# Minibinder mutations against a Bet v I/Major latex protein domain

The target was a Bet v I/Major latex protein domain-containing protein from Tetracentron sinense.

Target sequence: MATISKIEIPIKTSADKFYGIFRHNISHLVDVLPDHYKGMEVVEGDGKTEGSVRHWNFHLGTPMVVKERIGAIDDENKSITFCVFEGDINTHYSTFNATMQVCTEGDGSLVKWSLEFEKTNEEVPHPEHFMELFEKITKEMDAHLLKA

Starting binder: EERMYEWVAKHIDDLSLAQLGFIKYQVLTQILPDPNVDVDELSDYFDVFQAAYEKYKDDPKKAEVLRQIRDAVDAARRARQ

Modelled complex:
């Protein structure tokens, strides 16, 4: 049974610029959050279109190897889905699909994250630490882009 | 390769309750049941969670989770000695 967790974070960067990073330049996460994102390589497809697969070396509490597939892309609405389907996250969450949407709001943007997940067993905690990570990613990337 | 106790030590100033909850889950279900985690490594886990407990002793919710982790590590260490 899948569950969806959601957060919304106001930022100052324009929606096009912020979405563009996640849509076209996701490897910037290694530069912006090097304590969490250690490296990425494209292992199937071009790494930018629906169906492409990326392999990440990622740290959150423990070192993790993570494969994600790019899911639905809606460039008009600035929405993209990342489907984690293999690796250390999936030992705890059999479904783990993160969707980011960026909406213009005032002079800045509102970043909306939703995480669809299923636990592999009832002992697994809700993934609140991943929701906190999405917030940290959003705020740190916003700060980074404002300095450029 | 970085071990969890090294990661916790590095981030000791910025541990959220949500992170501690998942760390407790990992320690109890993955680290402590693993027979390849020896007494010396369990002592490293104990030291880091004791240090974290002291840092957060004035935050009752974090302190309680950290106490539970530390005590479970100590019990596993004693059982393997």

All structures and binding effects here are a prediction model's best guesses, and none was measured.

## Helix 2 and the surface around target H92

The first variant combined A18D, Q19H and Y25H. Binder A18 had rested against target E128 and H129, Q19 had grazed target L60, H129 and E132, and Y25 had hydrogen-bonded to target H92 while lying against it and E123, V124 and P125. Predicted binding fell far below that of the starting design, which remained the working design. No reliable pose emerged. An aspartate beside E128 and a smaller ring at 25 were both plausible culprits.

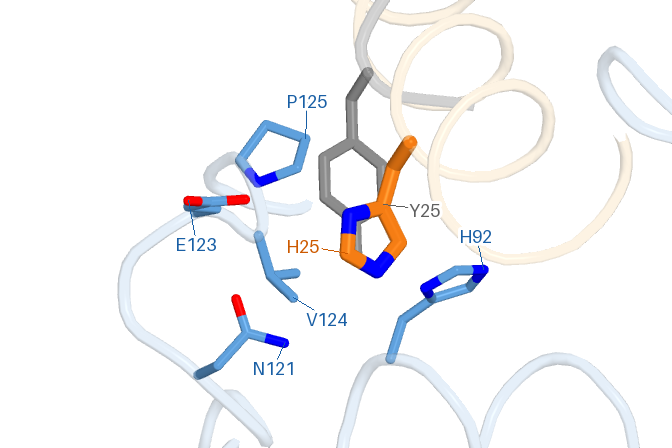
Y25H beside target H92 and E123 to P125, with the old side chain gray, the new one orange and target residues blue. In every panel, a dashed line is a polar contact in that particular model; the text counts only contacts that most of the models share.

Next came Y25D alone, replacing the tyrosine that reached from target H92 to P125. It was predicted to weaken binding greatly, and the complex could not be placed with confidence. Aspartate probably covered too little surface, and would have brought a negative charge near target E123.

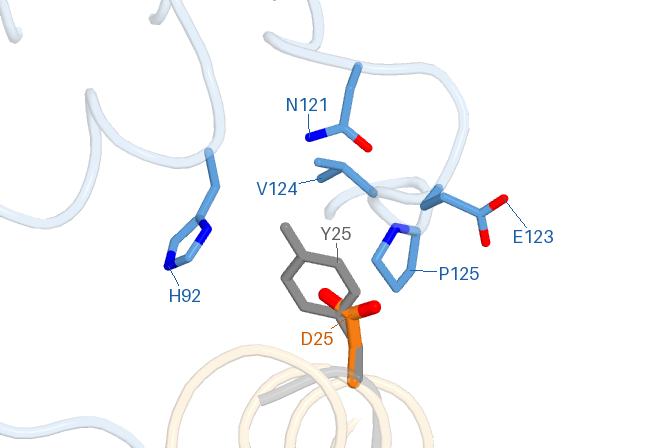
Y25D laid onto the earlier design's pose, near target H92 and E123 to P125.

Y25M exchanged the same ring, and its hydrogen bond to target H92, for a flexible, nonpolar chain. Introduced into the working design, it produced a predicted loss in binding. The pose was again uncertain, suggesting that greasy bulk could not replace a flat ring with a hydroxyl.

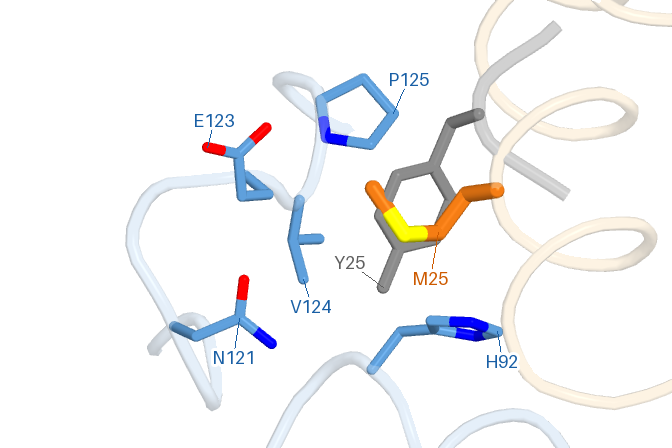
Y25M with target H92, E123, V124 and P125.

M4R, F22L and Q26Y were tried together. Binder M4 had leaned on target T62, F22 had nestled among target H92, Y93, P125 and H129, and Q26 had hydrogen-bonded to T62. This mutant was expected to bind far less tightly than the working design. Without a dependable pose, I could not apportion blame among the added charge, the lost phenyl ring and the bulkier residue at 26.

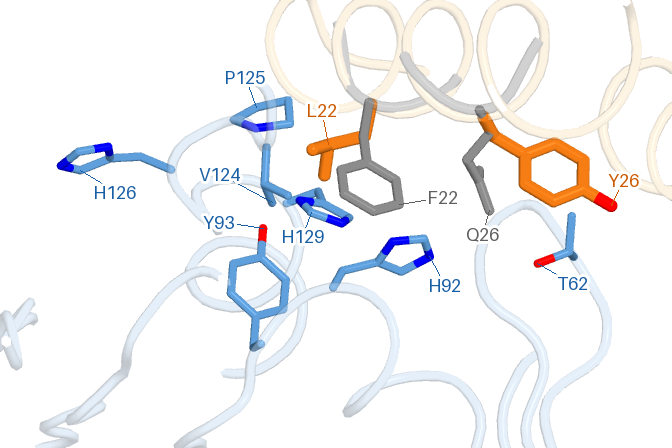
F22L and Q26Y laid onto the earlier design's pose, near target T62, H92, Y93, P125 and H129.

## Helices 1 and 2, from target G61 to E132

Another variant carried W7S, G21F and Q30S. Binder W7 had covered target L60 and G61, while G21 had only brushed target P125, and Q30 target T91 and H92. Its predicted binding trailed that of the working design. S7 hydrogen-bonded to the G61 backbone, F21 still hardly met P125, and S30 had no lasting contact. The new bond may have been poor payment for tryptophan's broad surface, though the other mutations could have contributed.

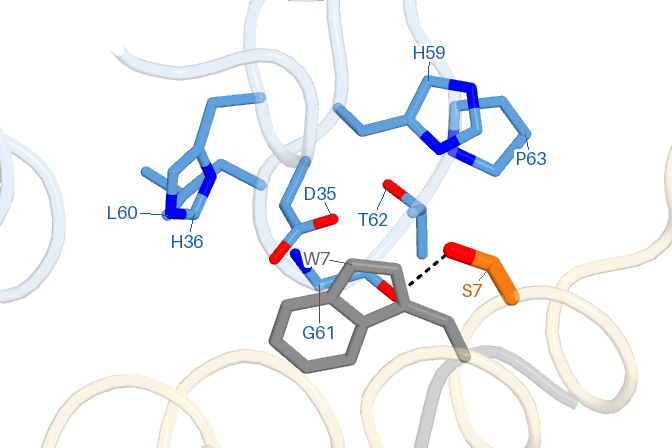
W7S beside the target's H59 to P63 stretch, D35 and H36.

Then there was Y25L, which put a branched hydrocarbon where tyrosine had met target H92 and E123 to P125. It worsened modelled binding and gave no trustworthy pose. Like methionine, leucine did less harm than aspartate, so nonpolar bulk probably supplied part of what this site needed.

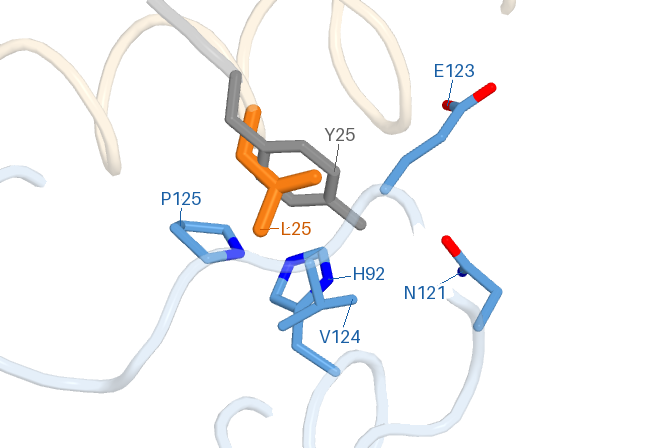
Y25L with target H92, E123, V124 and P125.

A18S, V27A and D38T came as a set. Binder A18 had sat against target E128 and H129, while V27 and D38 had no persistent target contact. Together they produced a large predicted gain in binding, and this became the working design. S18 kept alanine's contacts and added a hydrogen bond to target E132. Elsewhere, binder M4 reached target G61, H11 met target D35, and D14 formed a salt bridge with target K136, while F22 left target Y93 and P125. A small hydroxyl suited the nearby carboxylate, but no variant separated its effect from those of the other two mutations.

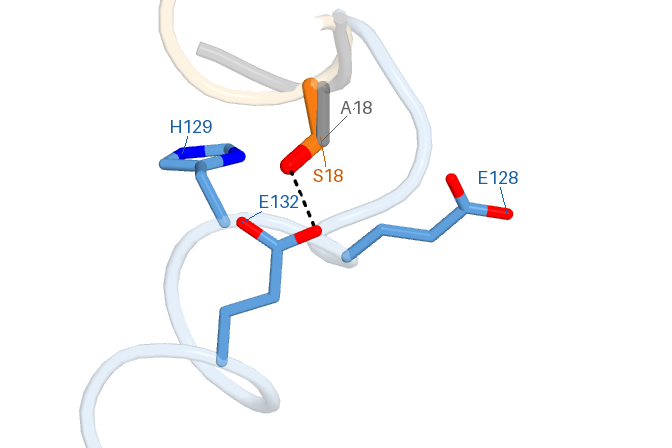
A18S with target E128, H129 and E132.

The next variant combined K10L, Y25M and Q30E. Binder K10 had formed a salt bridge with target D35, close to the like-charged target K38. Y25 still bonded to target H92, and Q30 skimmed target T62 and H92. The mutant was predicted to bind much more weakly than the working design. L10 only grazed D35, and M25 lay against H92, V124 and P125 without a hydrogen bond. E30 did bond to H92, but binder D14 lost its salt bridge and F22 lost target L60 and H92. The new bond apparently could not offset so much disruption.

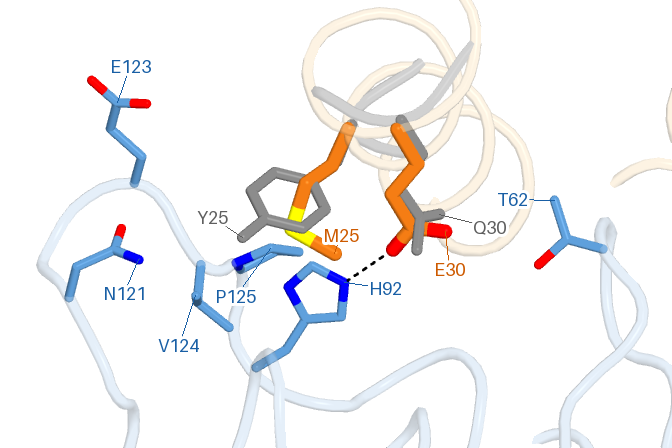
Y25M and Q30E near target T62, H92 and E123 to P125.

M4L, H11R and Y25N altered the binder residues touching target G61 and T62, target D35, and the target H92 patch, respectively. Computed binding fell far short of the working design's, and no convincing pose was found. Asparagine can hydrogen-bond but lacks tyrosine's reach and flat face, which probably mattered, although the helix 1 mutations were not cleared.

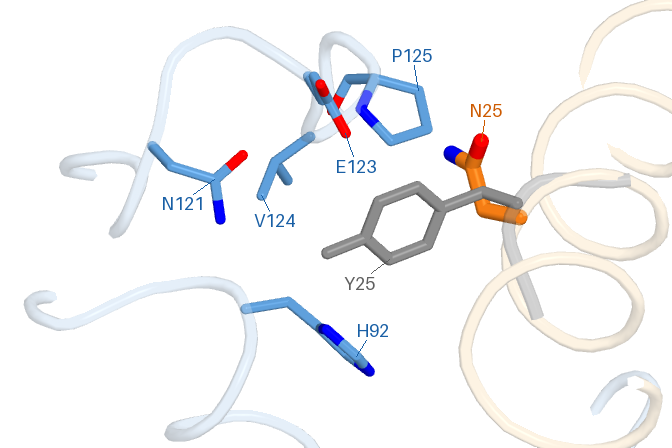
Y25N laid onto the earlier design's pose, near target H92 and E123 to P125.

## The rim near target P125, P63 and D35

G21E added a charged side chain where the binder's glycine had just skirted target P125. It was predicted to weaken binding. E21 gained no real contact, but neighboring F22 shifted toward target Y93 and P125 and away from L60 and M64, and binder Q26 lost its hydrogen bond to the L60 backbone. The cost seemed indirect, arising from how helix 2 was seated.

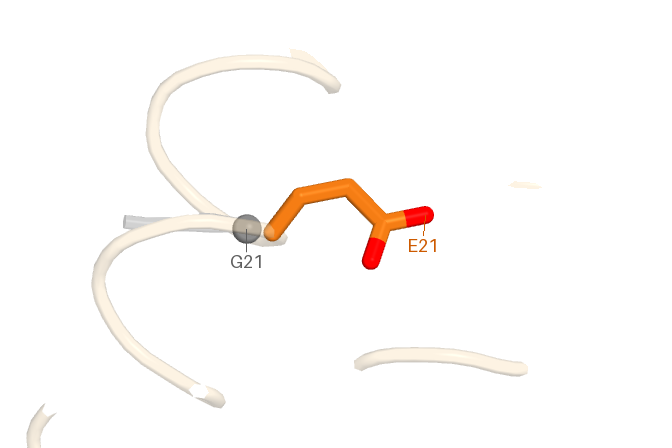
G21E, with no target residue close enough to be drawn.

E1Q neutralized the binder's first side chain, which had lightly touched target P63. Placed in the working design, it produced a predicted loss in binding. Q1 sat more closely against P63, yet binder H11, D14 and F22 lost their contacts with target D35, K136 and L60, respectively. The local contacts did not explain those distant changes.

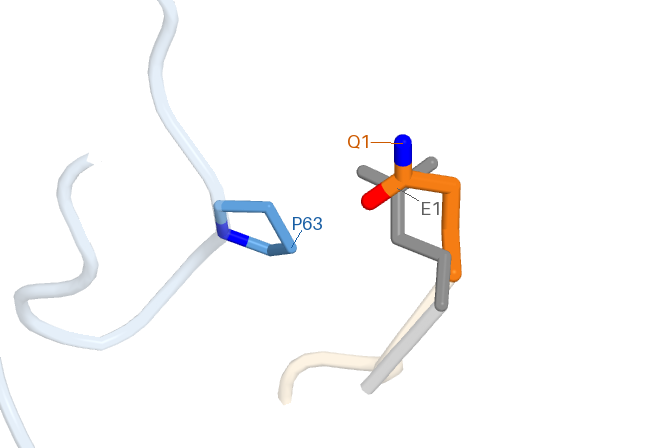
E1Q beside target P63.

K10R kept the positive charge that paired with target D35 near target K38. This mutant was expected to bind far less tightly than the working design. R10 preserved both the salt bridge and the proximity to K38. However, binder M4 lost target G61, S18 lost target H129, and F22 traded target L60 for P125. The larger guanidinium group may have nudged the whole binder, so matching the charge was evidently not enough.

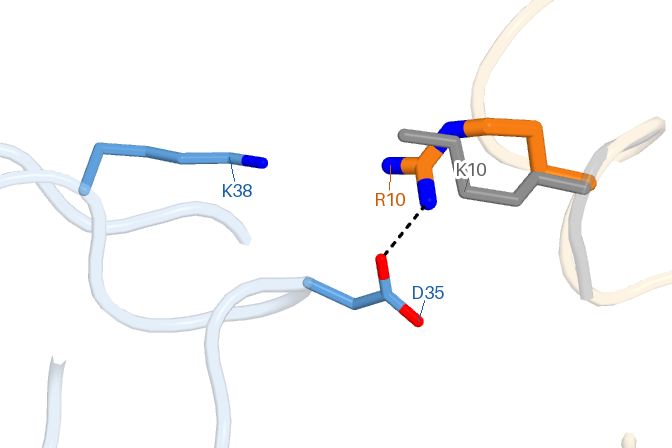
K10R with target D35 and K38.

## The target's H129 to K136 helix

Q19E turned an amide into a carboxylate at a binder position that only brushed target H129 and E132. Its predicted binding surpassed that of the working design, and it was carried forward. E19 made the same faint contacts, so they did not explain the gain. Attraction to target K136 was conceivable, but no salt bridge appeared, and the nearby E132 carried a like charge.

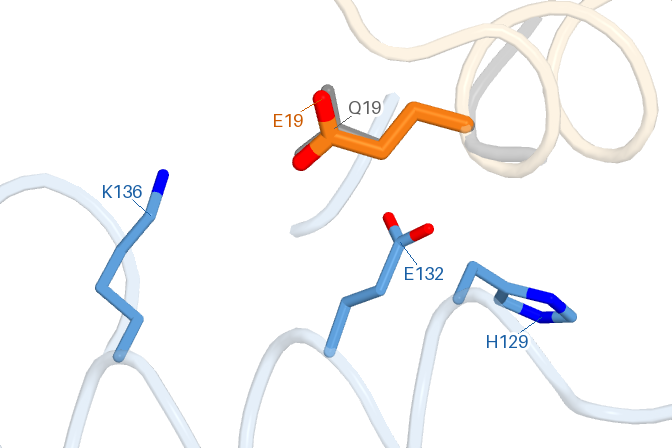
Q19E with target H129, E132 and K136.

S16T, E19L and Q30N followed. Binder S16 had hydrogen-bonded to target E132, E19 lay at the fringe of target H129 and E132, and Q30 grazed target T62 and H92. The combination worsened modelled binding sharply. T16 kept the bond and pressed closer to E132, L19 settled against target L60 and H129, and N30 only brushed H92. Binder Q26 gained a bond to H92, but M4 lost target G61, D14 lost target K136 and F22 lost L60. Leucine may have competed with F22 for L60, though it was not tested alone.

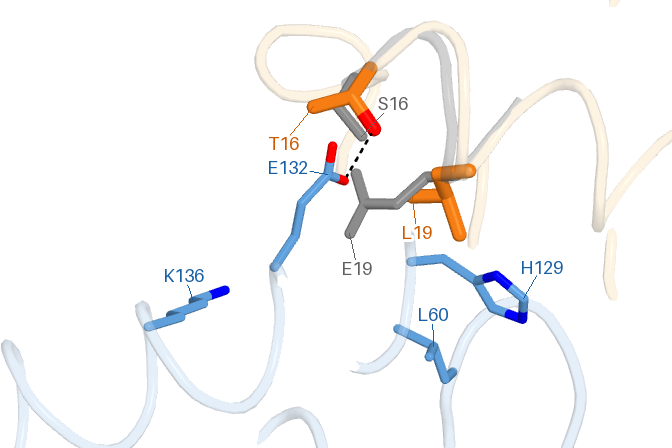
E19L and S16T near target L60, H129, E132 and K136.

K10P, D14L and E19A replaced the binder's salt-bridge partners for target D35 and K136, along with the glutamate near target H129. In the working design, they produced a large predicted loss in binding. P10 and L14 made no stable target contact, and A19 scarcely reached H129. Binder W7 picked up target H59, while E2 lost its hydrogen bond to it. Removing the salt bridges was a likely cause, and proline may also have distorted helix 1.

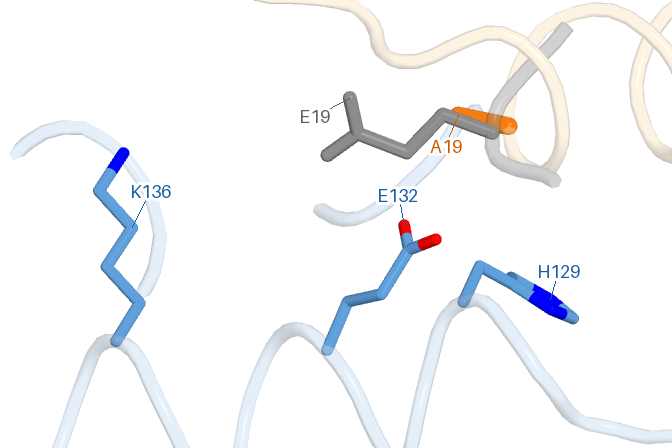
E19A with target H129, E132 and K136.

## The target loops around G61 and P125

W7I, Y25E and Y56F were combined next. Binder W7 had spanned target H36, L60 and G61, Y25 held the target H92 patch, and Y56 in helix 3 had no regular target contact. The mutant was predicted to bind far more weakly than the working design, and its pose was unresolved. Losing both interface rings probably mattered most, with glutamate also an awkward neighbor for target E123.

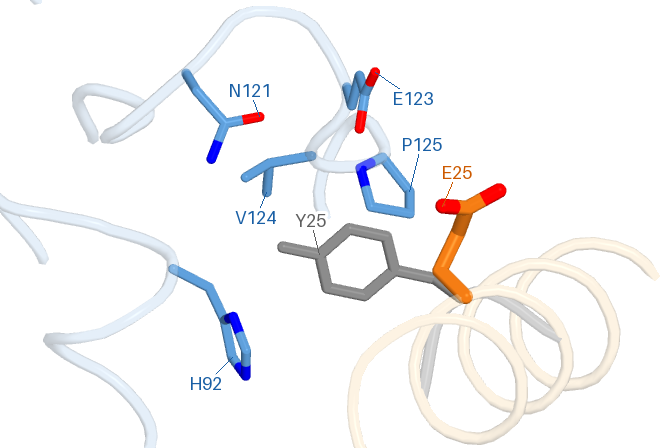
Y25E laid onto the earlier design's pose, near target H92 and E123 to P125.

E2K reversed the charge of the binder residue that hydrogen-bonded to target H59. Predicted binding lagged behind that of the working design. K2 lost the bond and merely grazed target P63. Binder E1 now formed a salt bridge with target K38 but also approached the like-charged target D35, while W7 lost target H36 and Q26 lost its snug fit against target T62. A hydrogen-bond acceptor seemed better suited to H59.

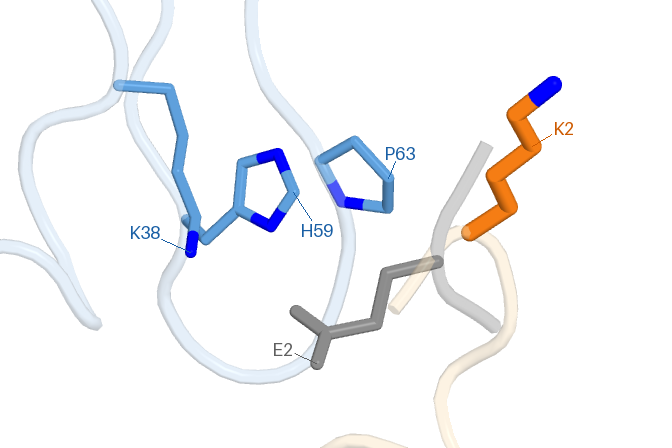
E2K with target K38, H59 and P63.

K10R, F22Y and Y25G changed the binder's partner for target D35, the ring lodged among target L60, M64, H92 and H129, and the tyrosine beside target P125. They were predicted to weaken binding greatly, and no credible pose remained. K10R had already been costly alone, and glycine both removed the side chain at 25 and probably loosened the helix. The effect of the extra hydroxyl at 22 therefore stayed unknown.

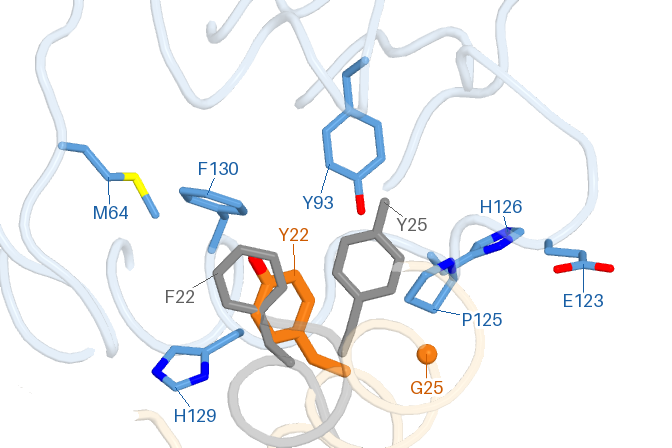
F22Y and Y25G near target M64, Y93, E123, P125 and H129.

M4L, H11A and K55R made up another variant. Binder M4 had lain against target G61 and T62, H11 had touched target D35, and K55 had no consistent target contact. Added to the working design, they produced a large predicted loss in binding, with the pose left uncertain. Branched leucine may have fitted the loop less well than methionine, but M4L was only ever tried alongside a mutation of H11, so either could have been responsible.

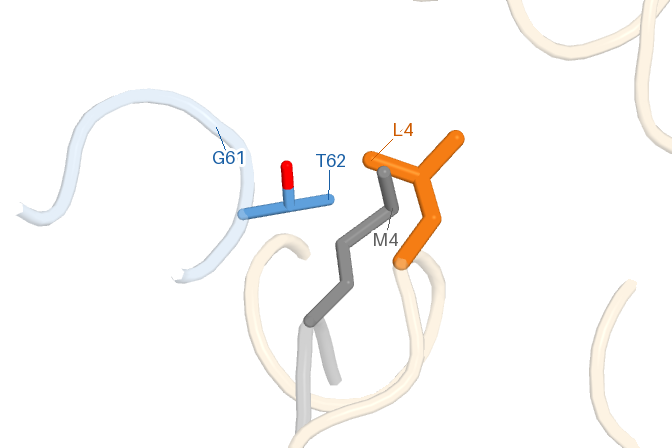
M4L with target G61 and T62.

## What the predictions favored

The best design carried A18S, Q19E, V27A and D38T. It had a confidently modelled interface and was predicted to bind far better than the starting design.

Final binder: EERMYEWVAKHIDDLSLSELGFIKYQALTQILPDPNVTVDELSDYFDVFQAAYEKYKDDPKKAEVLRQIRDAVDAARRARQ

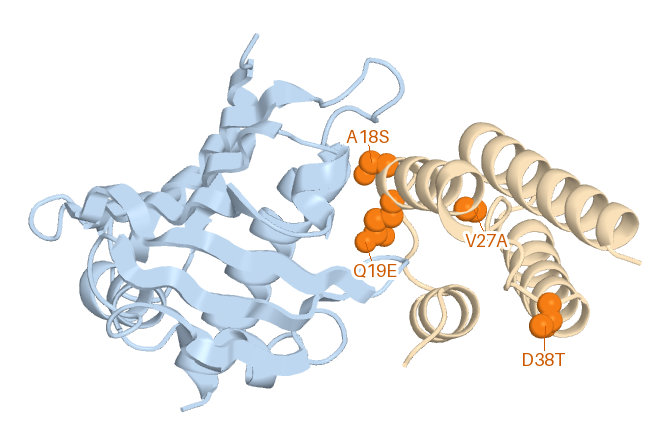
The whole final complex, with the target pale blue, the binder pale orange and the side chains that differ from the start as orange spheres.

The predictions favored an aromatic center on helix 2. The evidence was firmest for tyrosine at binder position 25, hydrogen-bonding to target H92 and covering E123 to P125, where neither nonpolar nor acidic replacements matched it. Binder F22 lay among target L60, M64, H92 and H129, and Q26 bonded to target T62 and the L60 backbone. On helix 1, M4 and W7 covered the target's L60 to T62 loop. These four were changed only in combinations, so their individual importance was less certain.

Around that center, the models favored specific polar partners: binder E2 for target H59, K10 for target D35, D14 for target K136, and serines at 16 and 18 for target E132. Binder H11 also rested against D35. Glutamate was preferred to glutamine at both 1 and 19, for reasons the contacts left unclear.

The predictions argued against replacing the binder's Y25, putting arginine at 10 or lysine at 2, and adding glutamate at 21. They also warned against judging a mutation by its own new contact, since several weaker variants gained one locally while losing the D14 salt bridge or the fit of F22 against target L60.